A binder at this site on the UPF0033 domain-containing protein has to satisfy mixed chemistry: a β-strand whose backbone needs hydrogen-bond partners, aromatic and aliphatic side chains that favor burial, and charges of both signs close by. Our binder is a nanobody, numbered sequentially along its chain rather than by an antibody scheme. All structures and outcomes here come from prediction, not from measurement.

Target: MTKYSLDVTGEICPYPLMLTKQKMGTLTTGDQLVVMVDYAKSVEDIPRWAKEEGHSVVAISEVGGTQWEIVLEKV

Starting nanobody: QVQLQESGGGLVQPGGSLRLSCAASGSISGFDGMGWYRQTPGNQRELVATIRSDGRTNYADSLKGRFTISRENAENTVYLQMNSLKPEDTAIYYCKYEKRVERHFSEEYWGQGTQVTVSS

This is the structural model for those sequences.
């Protein structure tokens, strides 16, 4: 199991979700991706997409007033 | 494979100071950043401070300037100076090393943690 981080702060639709999909596609089962976002819609869109694809949403955390950390696990 | 060795934790009285250190070794090419996080039982790991490869630093707002992260030139070691410690600073402190894979995308390595306890 390897853990990666993807910093998409400063990005707006469609890039946060698009880049998340791209990087998740490169991971192996059991790997985790920590996605850093500062676009509030991403906090809804990324977990929804991950669940639809069968991946796990391990955690969603606020990292300051305007940033979030979304931890995904590749299934 | 990157190995991290944390040190400097321990028991300290309120108002005291501690300095944590974290040395990175192994396959350390591609350094993108290092940082400190902390975790209490039943809670998620939270950011304390980070330092980037270009020297930029970032701190959790709640620390109110009490903590300072610094990096030894060329030794891949970071320090966390913790001043004016309070009981709520009691936690396991973890070092993180980020190895750049490509732009905006890094592999994370974590230390095993060092306990900091602030109690009279």

In the starting model, CDR3 runs alongside the target strand. The binder's His104, Ser106 and Glu108 make backbone hydrogen bonds with target Asp7, Ser5 and Lys3, respectively. Its Phe105 sits against target Tyr4, Leu6, Leu33 and the helix residue Lys23, which also forms a salt bridge with binder Glu102. In the framework, Gln44 hydrogen-bonds to target Ser61. Every mutation below is in the nanobody, in CDR3 unless noted.

## Round 1

Glu98→Tyr/Glu102→Trp/Glu108→Met ranks far worse than the start, which remains the working design. Glu98 only grazed target Ser5, but Glu102 held the Lys23 salt bridge and Glu108 lay against Lys3 and Ser5. The variant has no reliable docked model. Removing acids beside the target's lysines is a plausible cause, though the mutations cannot be separated.

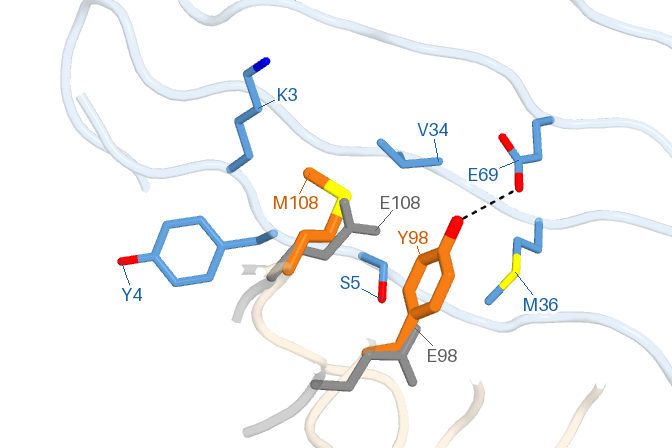
Glu108→Met and Glu98→Tyr near target Lys3, Tyr4 and Ser5, with old side chains gray, new ones orange and target residues blue. Dashes in these pictures mark polar contacts in a single prediction; the text follows the consensus of the predictions, so the two can differ.

## Round 2

With Glu98→Gln/Glu107→Gln/Glu108→Pro, the predicted effect is strongly negative, and we keep the start. Glu107 had rested on target Tyr4 and Thr2; now the binder cannot be placed with confidence. Proline lacks an amide hydrogen and restricts the backbone, so it may disrupt the pairing of position 108 with target Lys3.

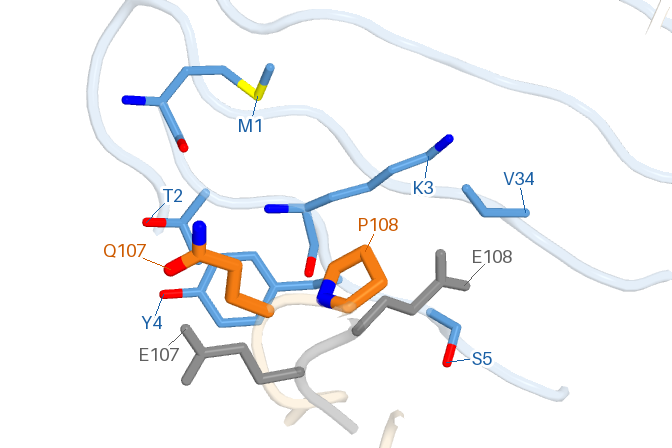
Glu108→Pro and Glu107→Gln laid onto the earlier pose, beside target Thr2, Lys3 and Tyr4.

## Round 3

His104→Arg/Glu107→Ala is predicted to be harmless, ranking about level with the start, and is not carried forward. Arginine preserves the backbone pairing with target Asp7, adds a hydrogen bond to that residue's backbone, and reaches Glu11 for a salt bridge. Ala107 still touches target Tyr4 but gives up Thr2. The gain and loss may cancel, or both may be small.

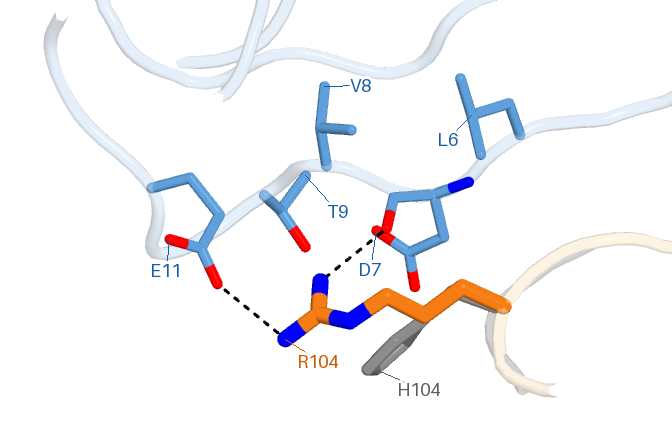
His104→Arg beside target Asp7, Thr9 and Glu11.

## Round 4

Phe105→Tyr/Ser106→Asn comes out far behind in the prediction and is dropped. No dependable pose remains. Tyrosine brings a hydroxyl to the largely nonpolar patch around target Leu6 and Leu33, while asparagine enlarges the residue paired with Ser5. Either could be responsible.

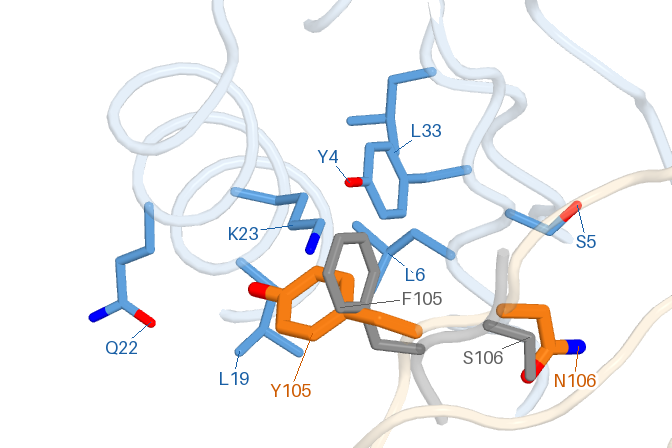
Phe105→Tyr and Ser106→Asn with target Tyr4, Ser5, Leu6, Lys23 and Leu33.

## Round 5

His104→Ile/Phe105→Tyr is predicted to bind much worse, so the start stays in place. Again the docking is too uncertain to interpret. Histidine lay against target Asp7, and a branched hydrocarbon offers that polar surroundings little, but its effect is entangled with the tyrosine's.

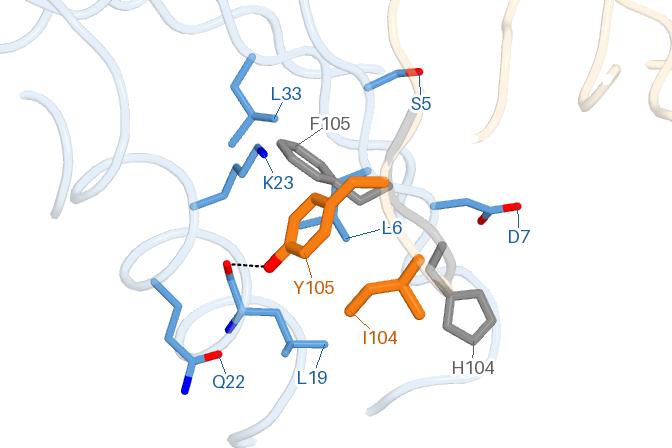
Phe105→Tyr and His104→Ile near target Leu6, Asp7 and Lys23.

## Round 6

Val101→Leu/His104→Arg/Phe105→Tyr ranks better and becomes the working design. Valine had no consistent contact, whereas the longer leucine reaches target Tyr4. Arg104 forms the Glu11 salt bridge and hydrogen-bonds to the target backbone at Asp7 and Thr9. Tyr105 holds on to target Tyr4, Leu6 and Lys23 but loses Leu33.

Tyrosine is therefore tolerated in this company, which makes its partners in rounds 4 and 5 more suspect. The gain probably comes from leucine, arginine or both.

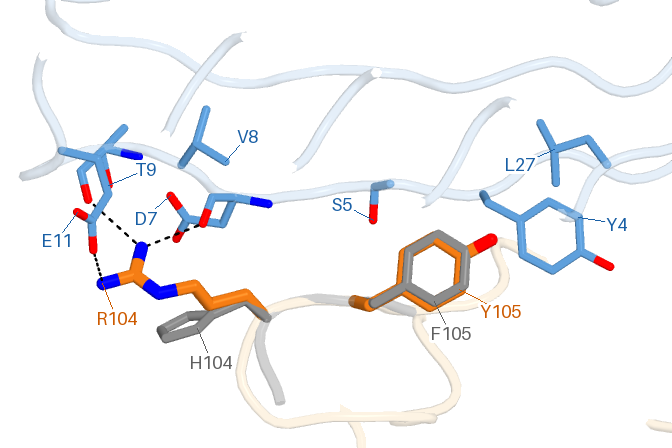
Phe105→Tyr and His104→Arg with target Tyr4, Asp7, Thr9 and Glu11.

## Round 7

Asp32→Val/Ser106→Thr is predicted to be very harmful and is discarded. Asp32, in CDR1, had no persistent target contact, and Ser106 paired with target Ser5 through its backbone. The variant yields no convincing complex. Threonine's extra methyl may fit poorly, or valine may disturb the nanobody's own loops.

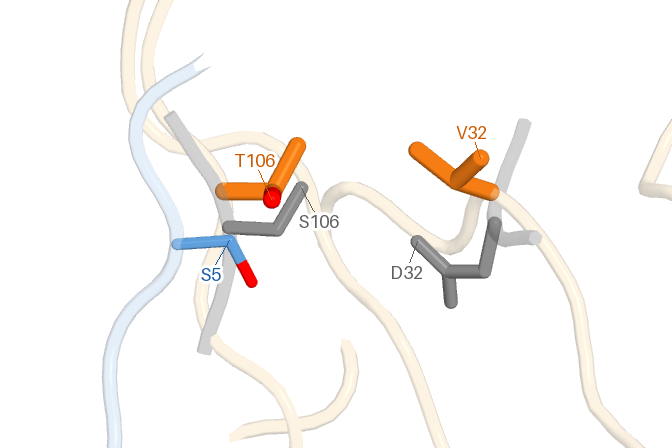
Ser106→Thr opposite target Ser5, shown with Asp32→Val.

## Round 8

For Glu102→Phe/Tyr105→Phe/Ser106→Pro, the prediction is far worse, leaving the round 6 design in place. The binding mode becomes uncertain. Phe105 was accommodated at the start, so the likelier culprits are the lost charge opposite target Lys23 and a proline where the backbone pairs with Ser5.

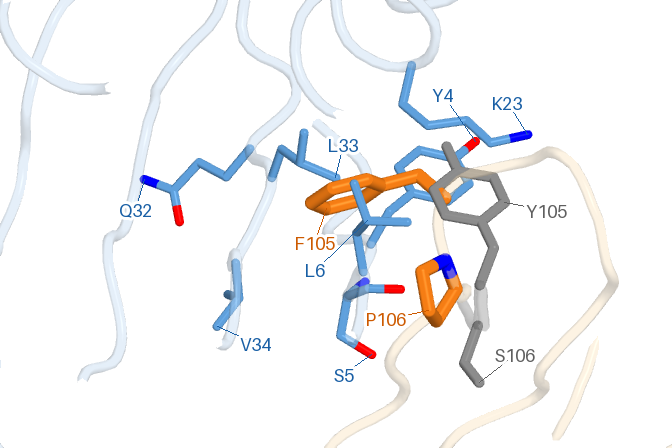
Tyr105→Phe and Ser106→Pro laid onto the earlier pose, near target Tyr4, Ser5, Leu6 and Leu33.

## Round 9

Arg52→Thr/Glu107→Ala falls far behind the working design in the prediction and is set aside. There is no trustworthy pose, and the earlier contacts do not explain why. Ala107 was tolerated in round 3, and Arg52, in CDR2, had no stable contact with the target. It may support the binding loop indirectly.

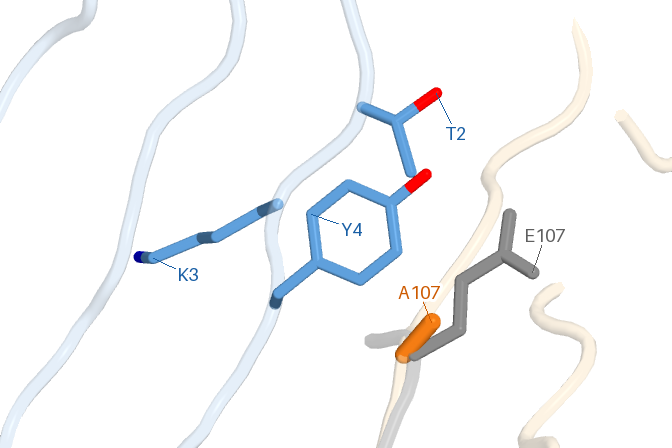
Glu107→Ala beside target Thr2, Lys3 and Tyr4.

## Round 10

Glu98→Asn/Tyr105→Phe is predicted to be helpful, and both mutations enter the working design. Where glutamate merely brushed target Ser5, the shorter, neutral asparagine hydrogen-bonds to it, and binder Glu108 gains a hydrogen bond there too. Phe105 recovers target Leu33, consistent with that patch favoring a ring without a hydroxyl. The improvement comes despite binder Arg45 approaching the like-charged target Lys3.

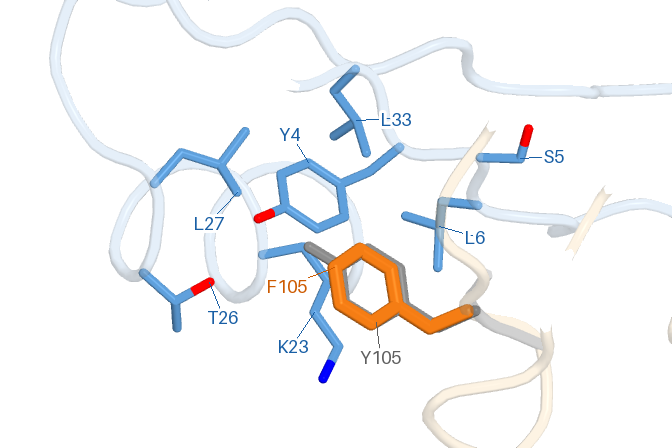
Tyr105→Phe among target Tyr4, Leu6, Lys23 and Leu33.

## Round 11

Leu101→Met/Glu102→Pro/Arg104→Gly ranks far below the working design and goes no further. No pose is well supported. The variant removes the side chains that formed salt bridges to target Lys23 and Glu11 and alters the one touching Tyr4. Proline and glycine could also reshape the loop.

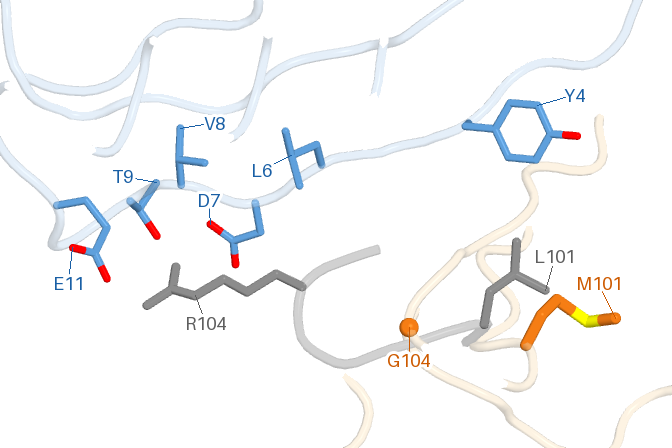
Arg104→Gly and Leu101→Met laid onto the earlier pose, near target Tyr4, Asp7 and Glu11.

## Round 12

Thr57→Leu/Glu107→Ala comes out ahead in the prediction, giving a new working design. Position 57, in CDR2, makes no lasting target contact before or after. Ala107 keeps target Tyr4, while binder Tyr109 takes over the contact with Thr2. The Arg45 approach to target Lys3 disappears, but so do Asn98's hydrogen bond to Ser5 and Arg104's packing against Asp7.

The loop may simply settle more comfortably. Ala107 has now accompanied neutral, negative and positive outcomes, so we cannot credit it alone.

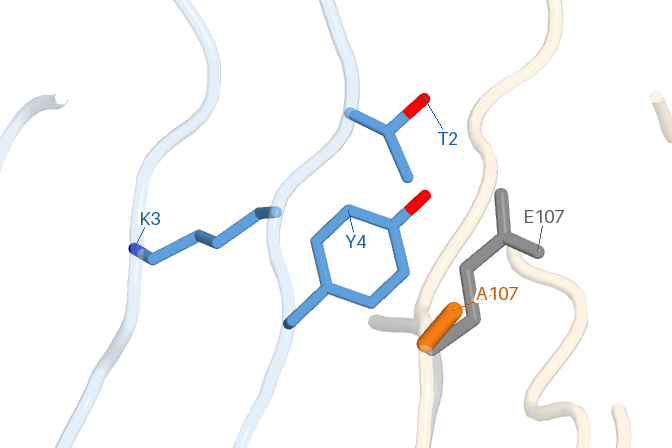
Glu107→Ala with target Thr2, Lys3 and Tyr4.

## Round 13

Leu101→Phe/Arg104→Met/Phe105→Leu is predicted to bind worse, and the working design is unchanged. Phe101 still meets target Tyr4. Met104 retains the backbone pairing and lies against target Asp7 and Leu19, but loses the Glu11 salt bridge and arginine's extra hydrogen bonds. Leu105 touches only target Lys23, whose salt bridge with binder Glu102 also goes. Strand pairing seems unable to compensate for an underfilled patch and missing charge pairs.

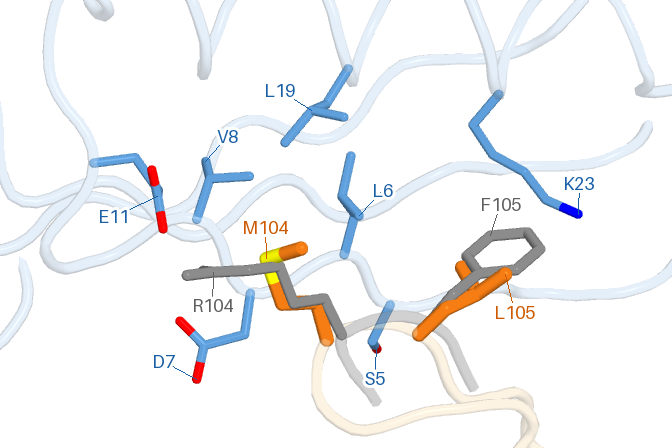
Arg104→Met and Phe105→Leu near target Leu6, Asp7, Glu11, Leu19 and Lys23.

## Round 14

The predicted effect of Leu101→Asn/Arg104→Phe/Phe105→Arg is sharply negative, and we retain the round 12 design. The complex is no longer modelled reliably. The exchange looks mismatched at both ends, putting a nonpolar ring by target Glu11 and a positive charge by Leu6, Leu33 and Lys23. Asparagine also replaces the nonpolar contact with target Tyr4.

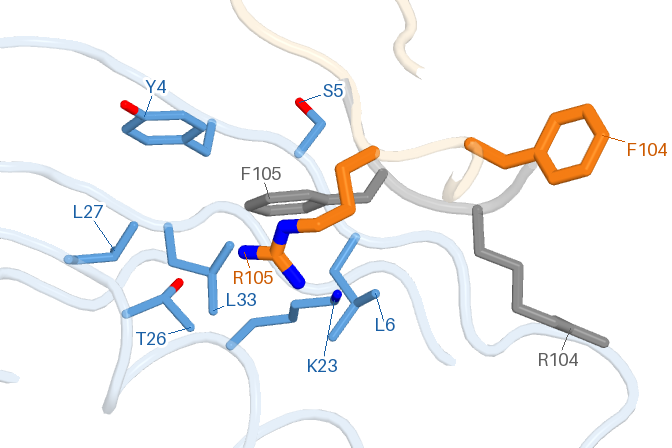
Phe105→Arg and Arg104→Phe laid onto the earlier pose, with target Tyr4, Leu6, Lys23 and Leu33.

## Round 15

Phe105→Ser/Ser106→Thr/Glu108→Asp ranks much worse and is not kept. No credible pose survives. Serine is too small and polar to cover the patch Phe105 occupied, which may be explanation enough, although the residues paired with target Ser5 and Lys3 change too.

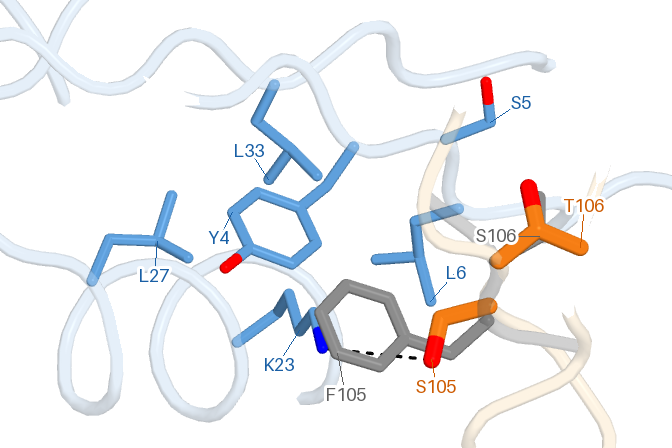
Phe105→Ser and Ser106→Thr facing target Tyr4, Ser5, Leu6 and Leu33.

## Round 16

Ser106→Asp/Tyr109→Gln is predicted to be severely harmful, so the working design stands. Asp106 still pairs with target Ser5, and Gln109 still touches Thr2, to which binder Gln1 now hydrogen-bonds. Arg104 shifts its packing from target Glu11 to Asp7. These modest changes do not account for so large a drop.

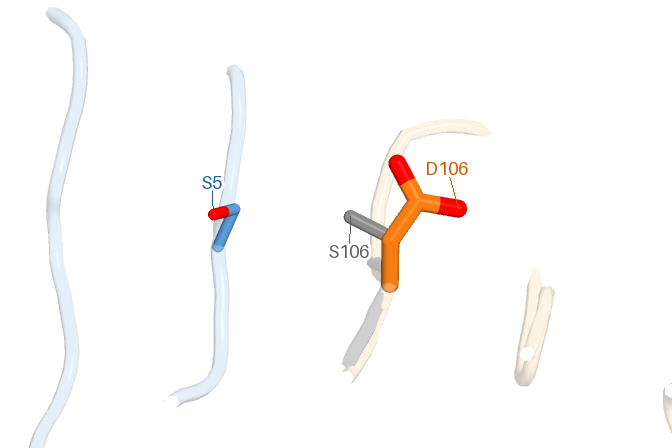
Ser106→Asp opposite target Ser5.

## Round 17

Glu102→Asp/Ser106→Gly is predicted to bind far worse and is left out. The salt bridge to target Lys23 and the pairing with Ser5 both persist; only Arg104's hydrogen bond to the target Thr9 backbone is lost. A shorter acid and a more flexible backbone might strain or loosen the loop, but the contacts leave the size of the effect unexplained.

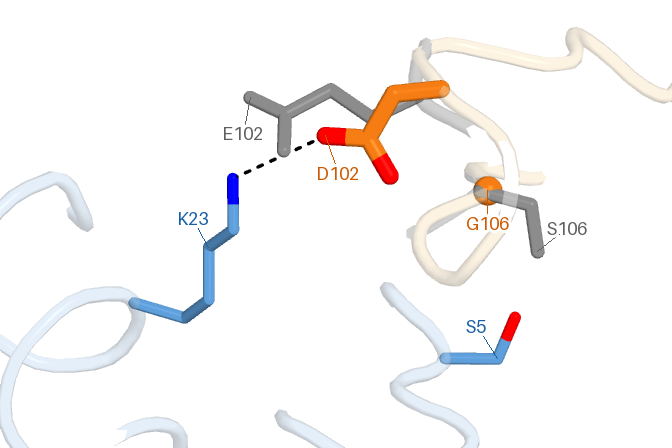
Ser106→Gly and Glu102→Asp with target Ser5 and Lys23.

## What the target wants

The best design is the one from round 12, carrying Thr57→Leu/Glu98→Asn/Val101→Leu/His104→Arg/Glu107→Ala. It ranks far better than the start, and its predicted interface is moderately confident.

Final nanobody: QVQLQESGGGLVQPGGSLRLSCAASGSISGFDGMGWYRQTPGNQRELVATIRSDGRLNYADSLKGRFTISRENAENTVYLQMNSLKPEDTAIYYCKYNKRLERRFSAEYWGQGTQVTVSS

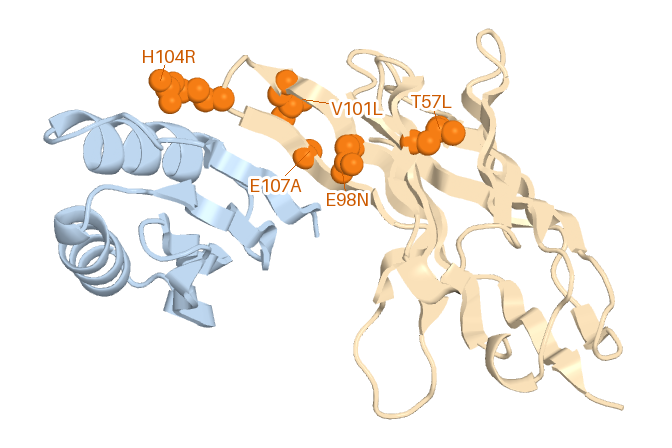
The final complex, with the target pale blue, the binder pale orange and side chains that differ from the start as orange spheres.

The predictions favor a CDR3 whose backbone at 104, 106 and 108 pairs with target Asp7, Ser5 and Lys3. They favor an aromatic at 105, with phenylalanine covering the target's Tyr4, Leu6, Lys23 and Leu33 patch more fully than tyrosine. Around it, they favor Glu102 opposite target Lys23, Arg104 reaching the acidic Glu11 loop, and Leu101 against Tyr4. Alanine suffices at 107, with Tyr109 covering target Thr2.

Ser106, Glu102 and Glu108 are best left alone: every variant that changed one ranked far worse, though always alongside other mutations. The predictions also argue against proline in the paired strand, small or charged residues at 105, and nonpolar ones at 104. Even positions without direct contacts, such as the binder's Asp32 and Arg52, deserve caution.